# Side-chain swaps in a minibinder for a Paenibacillus AAA domain-containing protein

Target, an AAA domain-containing protein from Paenibacillus: MSNNHAKIYVITGPCAAGKTTISGMIASKMNNSAFIQGDYIYLMVVGGFVVPWEDDGTYIDLFWENILAITENFIIRNISVVLEYVIFPEQTKRIVDRFKEKNIPIKYTVLMADENTIRERDSNRDVHERMGERAIILLNELKEMNIEEKYILDTTNLSKDQVVNTIMTENRFLL

Starting binder, 66 residues: MSLSDLPDEQFEVAARKILKLMREEEGIDFGGYDADDLDDDELRELYDEYPELFAYYFKKLLRKNR

Here is the predicted structure of the unmutated complex.
Amino acid sequence: MSNNHAKIYVITGPCAAGKTTISGMIASKMNNSAFIQGDYIYLMVVGGFVVPWEDDGTYIDLFWENILAITENFIIRNISVVLEYVIFPEQTKRIVDRFKEKNIPIKYTVLMADENTIRERDSNRDVHERMGERAIILLNELKEMNIEEKYILDTTNLSKDQVVNTIMTENRFLL
Amino acid sequence: MSLSDLPDEQFEVAARKILKLMREEEGIDFGGYDADDLDDDELRELYDEYPELFAYYFKKLLRKNR
């Protein structure tokens, strides 16, 4: 008998917090895993592209339908998913509800760091990804989301390996 | 990821909309140009001239559909 051991890691946080690097590292530590970067799912529509702030809900609904369907296709084949996207706590319900009957673990982690660390990490990014001081505006916007403390991982004084190990071993991130 | 990774049609749509936000929010006039009247080469020049602002608005924009 084959038991489904697949799990879902949802990795979120402000720009320059290390989401992509940490997500890739988590995926690499699992034998059967997929790494989904959510921005690419929204941006699949090319012809007739609508910027998100002018969308009437059509494309955001399509985004959620697609990302959940793609995730499910991996999960039913016993492939874990690391999902990197800016996902607010209330939106995690969409994921939990989709996978409730499959009884698989889902972890939600909000990577954070202090302002100086975000500035330093931002300054090391490619010129067209670098935001300067406006990276702090986005950090503060995320802080205003009233995220439960148990989901927040302050990475300021942690190595990348420590961050990955904390996410993968600690139950506090379970939804 | 950056605007420069996008196919031309997506880049142009997003860049024009971001230029309108930059004028409205930052007060940058771009020499009085209407963003809709700029050609592709002019859009690319402005993108390279204001890389941090384009990066900021691109990421802020993607977050608005949450």

The site on the target includes a stretch from Asp39 to Glu54, rich in hydrophobic side chains, and another from Val127 to Glu141, which mixes charged and nonpolar ones. The binder has three helices, with a loop at each end. All structures and outcomes here are computer predictions, untested by experiment.

## L61I and R66P

With L61I in helix 3 and R66P at the C-terminus, the mutant scores above the starting design. Binder Leu61 touches only the target's Trp53, whereas Ile61 also reaches Val51 and forms a backbone hydrogen bond with Trp53. Binder Pro66 lies against that tryptophan too, giving up the arginine's salt bridge to target Asp39 and its packing on Tyr85 and Val86. The binder's Lys60 and Asn65 join in, so fuller burial of the indole ring may outweigh the lost charge pair. Both swaps are carried forward.

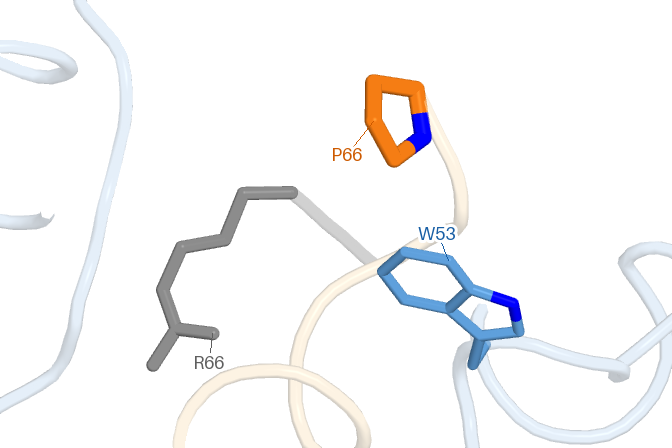
R66P beside target Trp53, with the old binder overlaid on the new pose, the old side chain gray, the new one orange and the target blue. Dashes in these pictures mark polar contacts in a single prediction; the text goes by what most predictions agree on, which may be fewer bonds.

## K17E and K59R

Computed binding goes down with K17E and K59R, relative to the best design so far. In helix 1, binder Lys17 forms a salt bridge with target Glu54, and glutamate puts like charges together there. In helix 3, binder Arg59 keeps the lysine's bridge to target Asp39 but comes close to the target's Arg125. Either repulsion could be responsible, and neither swap is kept.

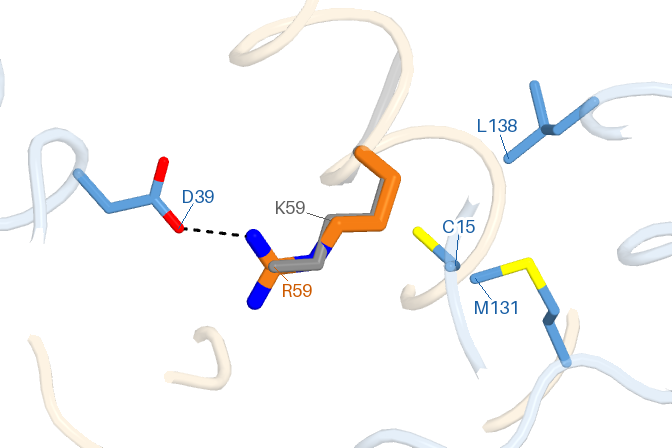
K59R among target Cys15, Asp39, Met131 and Leu138.

## M1I, V13I and I61A

This mutant, carrying M1I, V13I and I61A, scores below the best design so far. At the binder's N-terminus, Ile1 still rests on target Asp39, Tyr40 and Leu43, though a backbone hydrogen bond to Glu129 disappears. Binder Ile13 meets target Phe49 as valine does. Binder Ala61 loses target Val51 and the backbone bond to Trp53, suggesting that a methyl group is too small here.

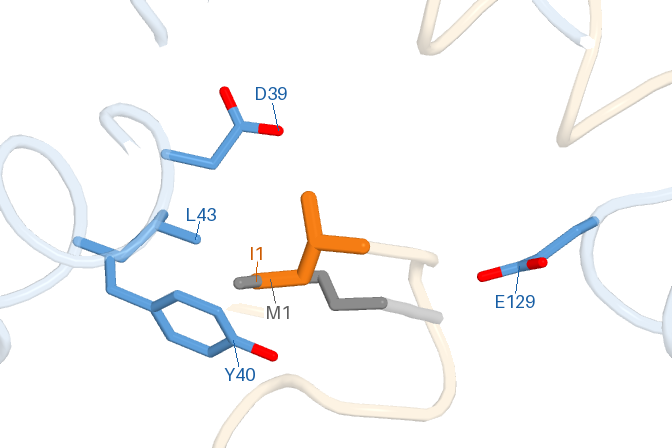
M1I with target Asp39, Tyr40, Leu43 and Glu129.

## E9T, Q10P and R63V

E9T, Q10P and R63V send computed binding sharply down, and the mutant cannot be placed reliably on the target. In the best design so far, binder Glu9 hydrogen-bonds to the backbone of target Gly48, and Gln10 to that of Leu43 and Val45. Binder Arg63 pairs with target Glu141. Threonine is shorter than glutamate, valine is uncharged, and proline has no side-chain amide and can distort helix 1. Any of these could contribute.

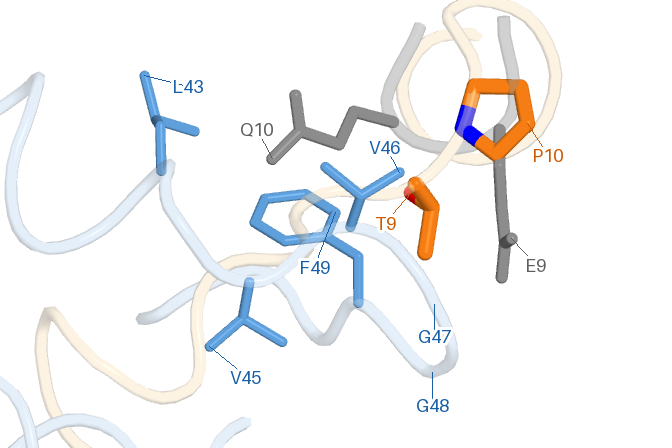
Q10P and E9T, overlaid on the earlier design's pose, by target Leu43, Val45, Val46 and Gly48.

## L6Q, K17Q and Y47D

The mutant with L6Q, K17Q and Y47D scores below the best design so far. Binder Leu6 makes a hydrophobic contact with target Leu43, which polar Gln6 only grazes. Binder Gln17 hydrogen-bonds to target Trp53 and Glu54 but cannot form a salt bridge. In helix 2, binder Tyr47 packs against and hydrogen-bonds to target His128, which the short Asp47 hardly reaches. The cost may be spread over all three.

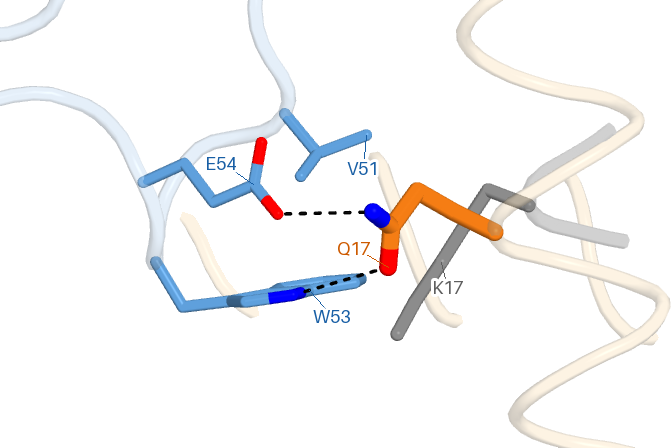
K17Q next to target Val51, Trp53 and Glu54.

## D5E, P7T and N65R

Computed binding goes up with D5E, P7T and N65R, all in the binder's end loops. Binder Asp5 has no consistent partner, while Glu5, a methylene longer, packs on target Tyr40 and hydrogen-bonds to it, despite lying near the target's Glu129. Binder Thr7 keeps proline's contact with target Val46, and Arg65 keeps asparagine's with Trp53. The extra reach of Glu5 is a plausible explanation, though it is not tested alone. This mutant becomes the best design so far.

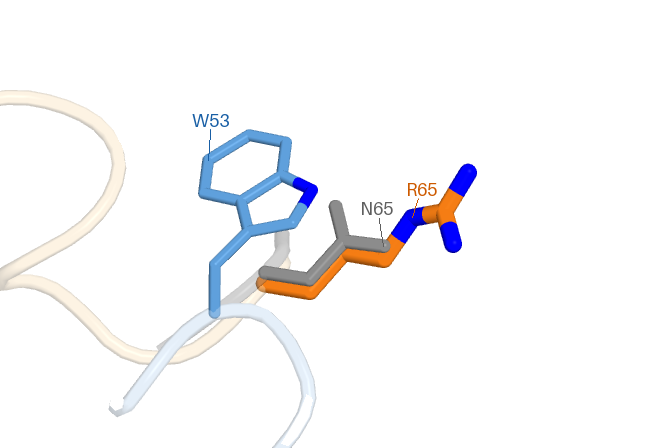
N65R against target Trp53.

## P51L and E52D

P51L and E52D, early in helix 3, leave computed binding about level. Proline and leucine at binder position 51 both merely brush the target loop around Val127 and Arg130. Binder Asp52 retains target Met131 but loses the glutamate's packing on Arg130. This edge seems to tolerate these swaps, but neither is adopted.

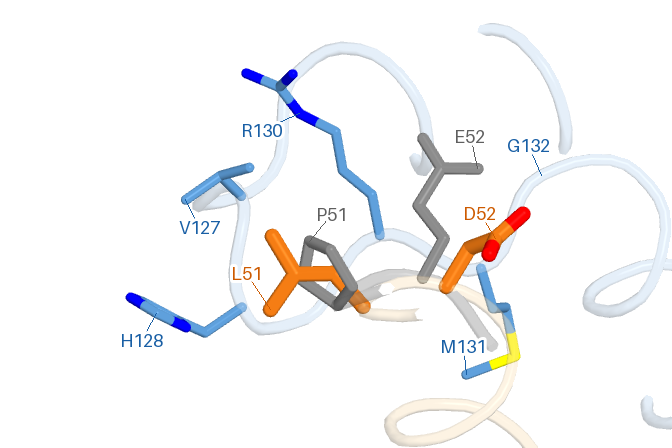
E52D and P51L along target Val127, His128, Arg130 and Met131.

## L21Y, K59E and R65Y

With L21Y, K59E and R65Y, the mutant scores far below the best design so far. Binder Tyr21 loses the leucine's hold on target Trp53, although Tyr65 still touches that ring. Binder Glu59 stays on target Met131 and meets Leu138, but loses Cys15 and the salt bridge to Asp39. Reversing the charge that pairs with an aspartate is probably costly.

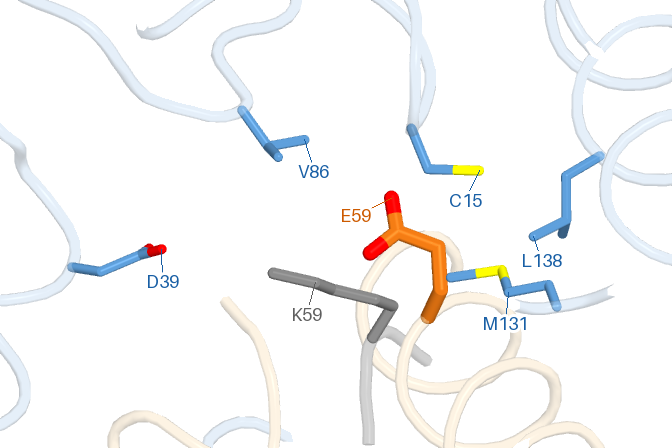
K59E with target Cys15, Asp39, Met131 and Leu138.

## Q10N, Y56S and K64Q

Computed binding drops steeply with Q10N, Y56S and K64Q, and no dependable binding mode emerges. In the best design so far, binder Tyr56 covers the target's Met131, Arg134, Ile137 and Leu138, a patch too broad for serine. Asparagine at binder position 10 may fall short of the backbone that glutamine bonds to. Binder Lys64, also replaced, normally rests on target Ile60. With no trustworthy structure, these causes remain guesses.

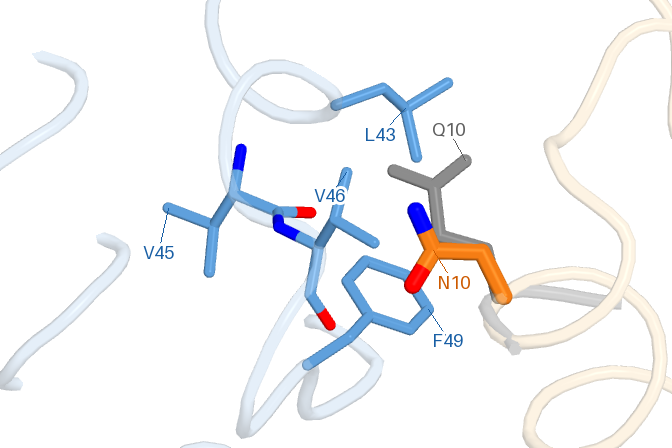
Q10N, overlaid on the earlier design's pose, near target Leu43, Val45, Val46 and Phe49.

## E26T, P51K and E52S

The combination of E26T, P51K and E52S scores well below the best design so far. Binder Glu26, in helix 1, forms a salt bridge with target Arg134, whereas Thr26 finds no lasting contact. Binder Lys51 gains packing on target His128, and Ser52 keeps Met131 but loses Arg130. Since Asp52 loses the same packing without penalty, the missing salt bridge or the more positive charge near the target's arginines seems a likelier cause.

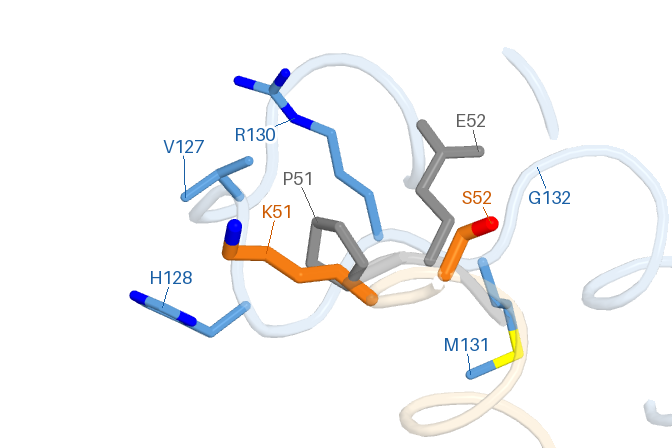
E52S and P51K beside target His128, Arg130 and Met131.

## M1I and K64V

M1I and K64V bring computed binding down a long way. Binder Ile1 touches the same target residues as methionine. Binder Val64 adds target Pro52, Phe63 and Tyr85 to the lysine's Ile60, and its backbone bonds to Gln91. Meanwhile binder Arg63 loses its backbone bond to target Trp53, and Pro66 leaves that ring for Phe88 and Glu90. The new packing may come at the price of displacing the tail.

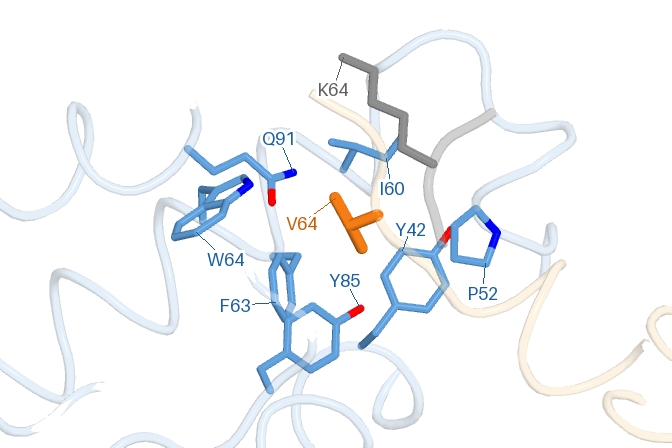
K64V, with the old binder overlaid on the new pose, among target Pro52, Ile60, Phe63, Tyr85 and Gln91.

## K60L, R63W and R65F

Carrying K60L, R63W and R65F, the mutant scores far below the best design so far. Binder Lys60 packs on target Trp53 and forms a salt bridge with Glu141, while leucine only skims both. Binder Trp63 adds target Phe88, Leu138 and Leu142, and Phe65 adds Pro52 and Ile60. However, the backbone bonds from binder positions 61 and 63 to target Trp53 are gone. Extra hydrophobic bulk apparently does not make up for these polar interactions.

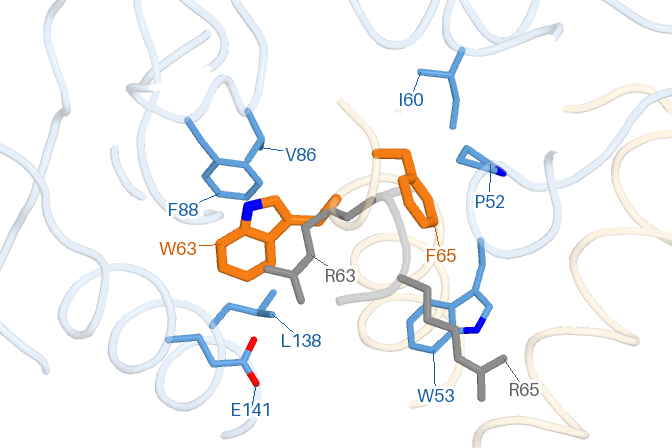
R63W and R65F with target Pro52, Trp53, Ile60, Phe88 and Leu138.

## T7E, A55E and P66R

Computed binding goes down heavily with T7E, A55E and P66R. Binder Glu7 keeps the contact with target Val46. In helix 3, binder Ala55 sits lightly against the target loop from His128 to Met131, and the larger Glu55 packs on His128. Restoring binder Arg66 moves the tail's tip from target Trp53 to Gly57 and Gln91, and binder Lys60 and Arg63 lose their Trp53 contacts too. The looser grip on that tryptophan may explain the fall.

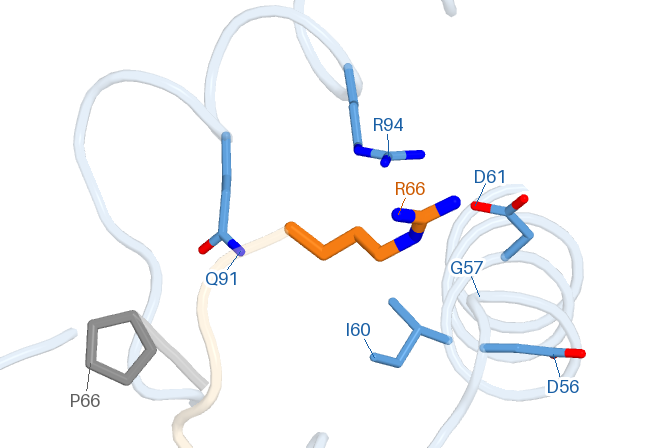
P66R, with the old binder overlaid on the new pose, near target Gly57 and Gln91.

## E5D, L53D and K64G

The E5D, L53D and K64G mutant scores much below the best design so far. Shortening binder Glu5 to aspartate forfeits target Tyr40. In helix 3, binder Asp53 trades leucine's packing on target Arg134 for a salt bridge to it. Binder Gly64 loses target Ile60, and neighboring Arg63 loses its backbone bond to Trp53, perhaps because glycine makes the tail more flexible. The new salt bridge does not rescue the combination.

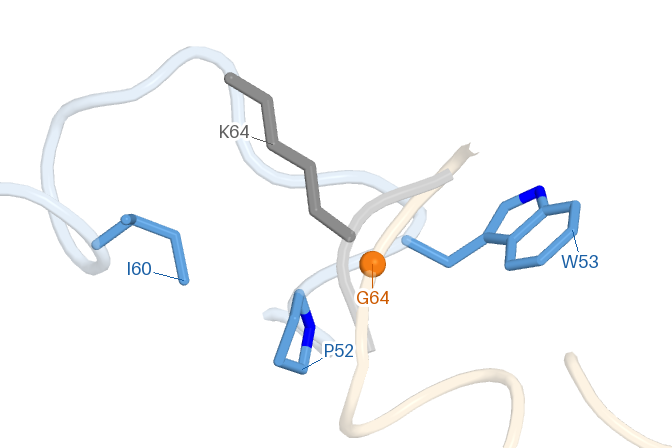
K64G near target Pro52, Trp53 and Ile60.

## E26R and A55I

With E26R and A55I, computed binding plunges and the binder's placement becomes uncertain. Arginine at binder position 26 would bring a positive charge toward target Arg134, where glutamate forms a salt bridge. Isoleucine at binder position 55 could crowd the target's His128 to Met131 loop. Both readings fit the earlier mutants with Thr26 and Glu55, but neither swap is isolated.

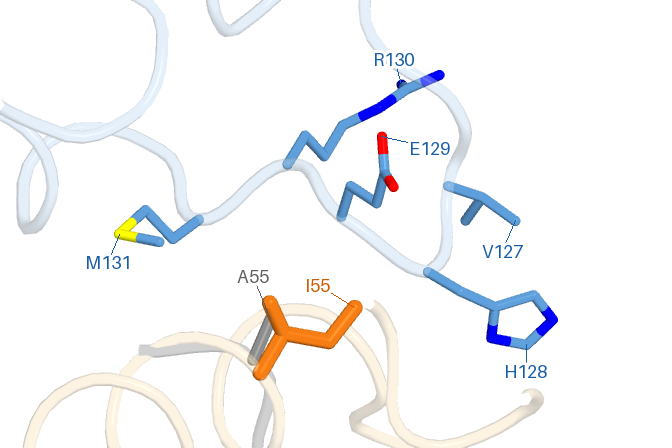
A55I, overlaid on the earlier design's pose, facing target Val127 through Met131.

## L6R and E9S

L6R with E9S scores far below the best design so far. Binder Arg6 still packs on target Leu43, though it brings a charge to a nonpolar contact. Binder Ser9 scarcely reaches target Val46 and lacks the glutamate's hydrogen bond to the Gly48 backbone. Binder Glu5 also loses its packing on target Tyr40, so the N-terminal segment may be less firmly seated.

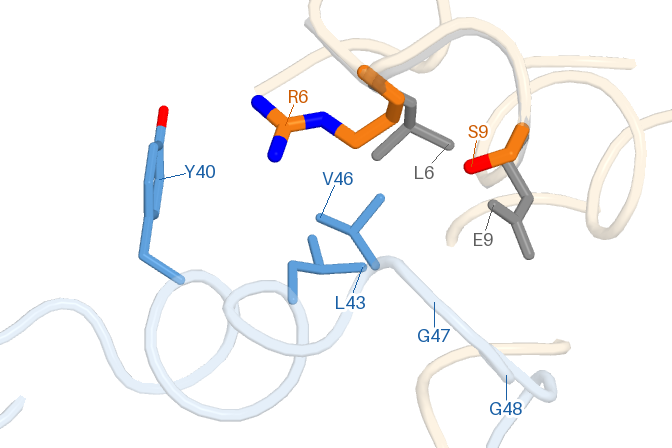
E9S and L6R by target Tyr40, Leu43, Val46 and Gly48.

## K59N and L62I

Computed binding goes far down with K59N and L62I. Binder Asn59 keeps target Cys15 and Met131 but has no charge to pair with Asp39. Binder Ile62 packs on target Pro52 as leucine does, although binder Arg63 and Lys64 lose their holds on target Trp53 and Ile60. As with Glu59, the missing salt bridge is a likely contributor.

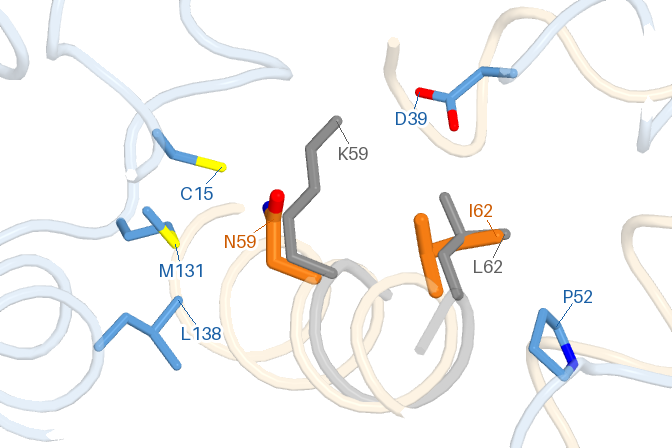
K59N and L62I with target Cys15, Asp39, Pro52 and Met131.

## The resulting design

The best design overall carries D5E, P7T, L61I, N65R and R66P. It scores far above the starting design, and its interface is predicted with confidence.

Final sequence: MSLSELTDEQFEVAARKILKLMREEEGIDFGGYDADDLDDDELRELYDEYPELFAYYFKKILRKRP

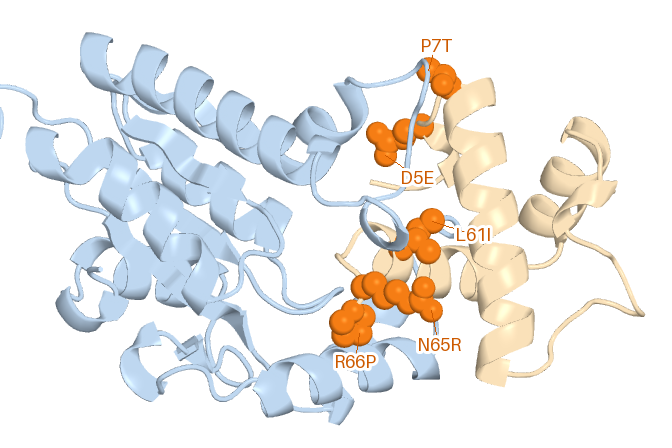
The whole final complex, with the target pale blue, the binder pale orange and side chains that differ from the start as orange spheres.

## What this target wants from a binder

Every mutant combines swaps, so preferences at single positions are inferences. The predictions favor surrounding target Trp53 with binder Leu21, Lys60, Ile61, Arg65 and Pro66, with backbone hydrogen bonds from positions 61 and 63. They also favor nonpolar packing from binder Leu6 on target Leu43, and a large ring, Tyr56, over target Met131, Ile137 and Leu138.

Favored polar side chains are long enough to reach their partners: binder Glu5 to target Tyr40, Glu9 and Gln10 to the target backbone between Leu43 and Gly48, and Tyr47 to target His128. Charges are complementary, with binder Lys17, Lys59 and Lys60 meeting target Glu54, Asp39 and Glu141, and binder Glu26 meeting target Arg134.

The predictions argue against shortening these side chains, removing or reversing their charges, enlarging binder Ala55 or replacing binder Lys64. They also disfavor hydrophobic additions to the tail that gain packing elsewhere while giving up contacts with target Trp53.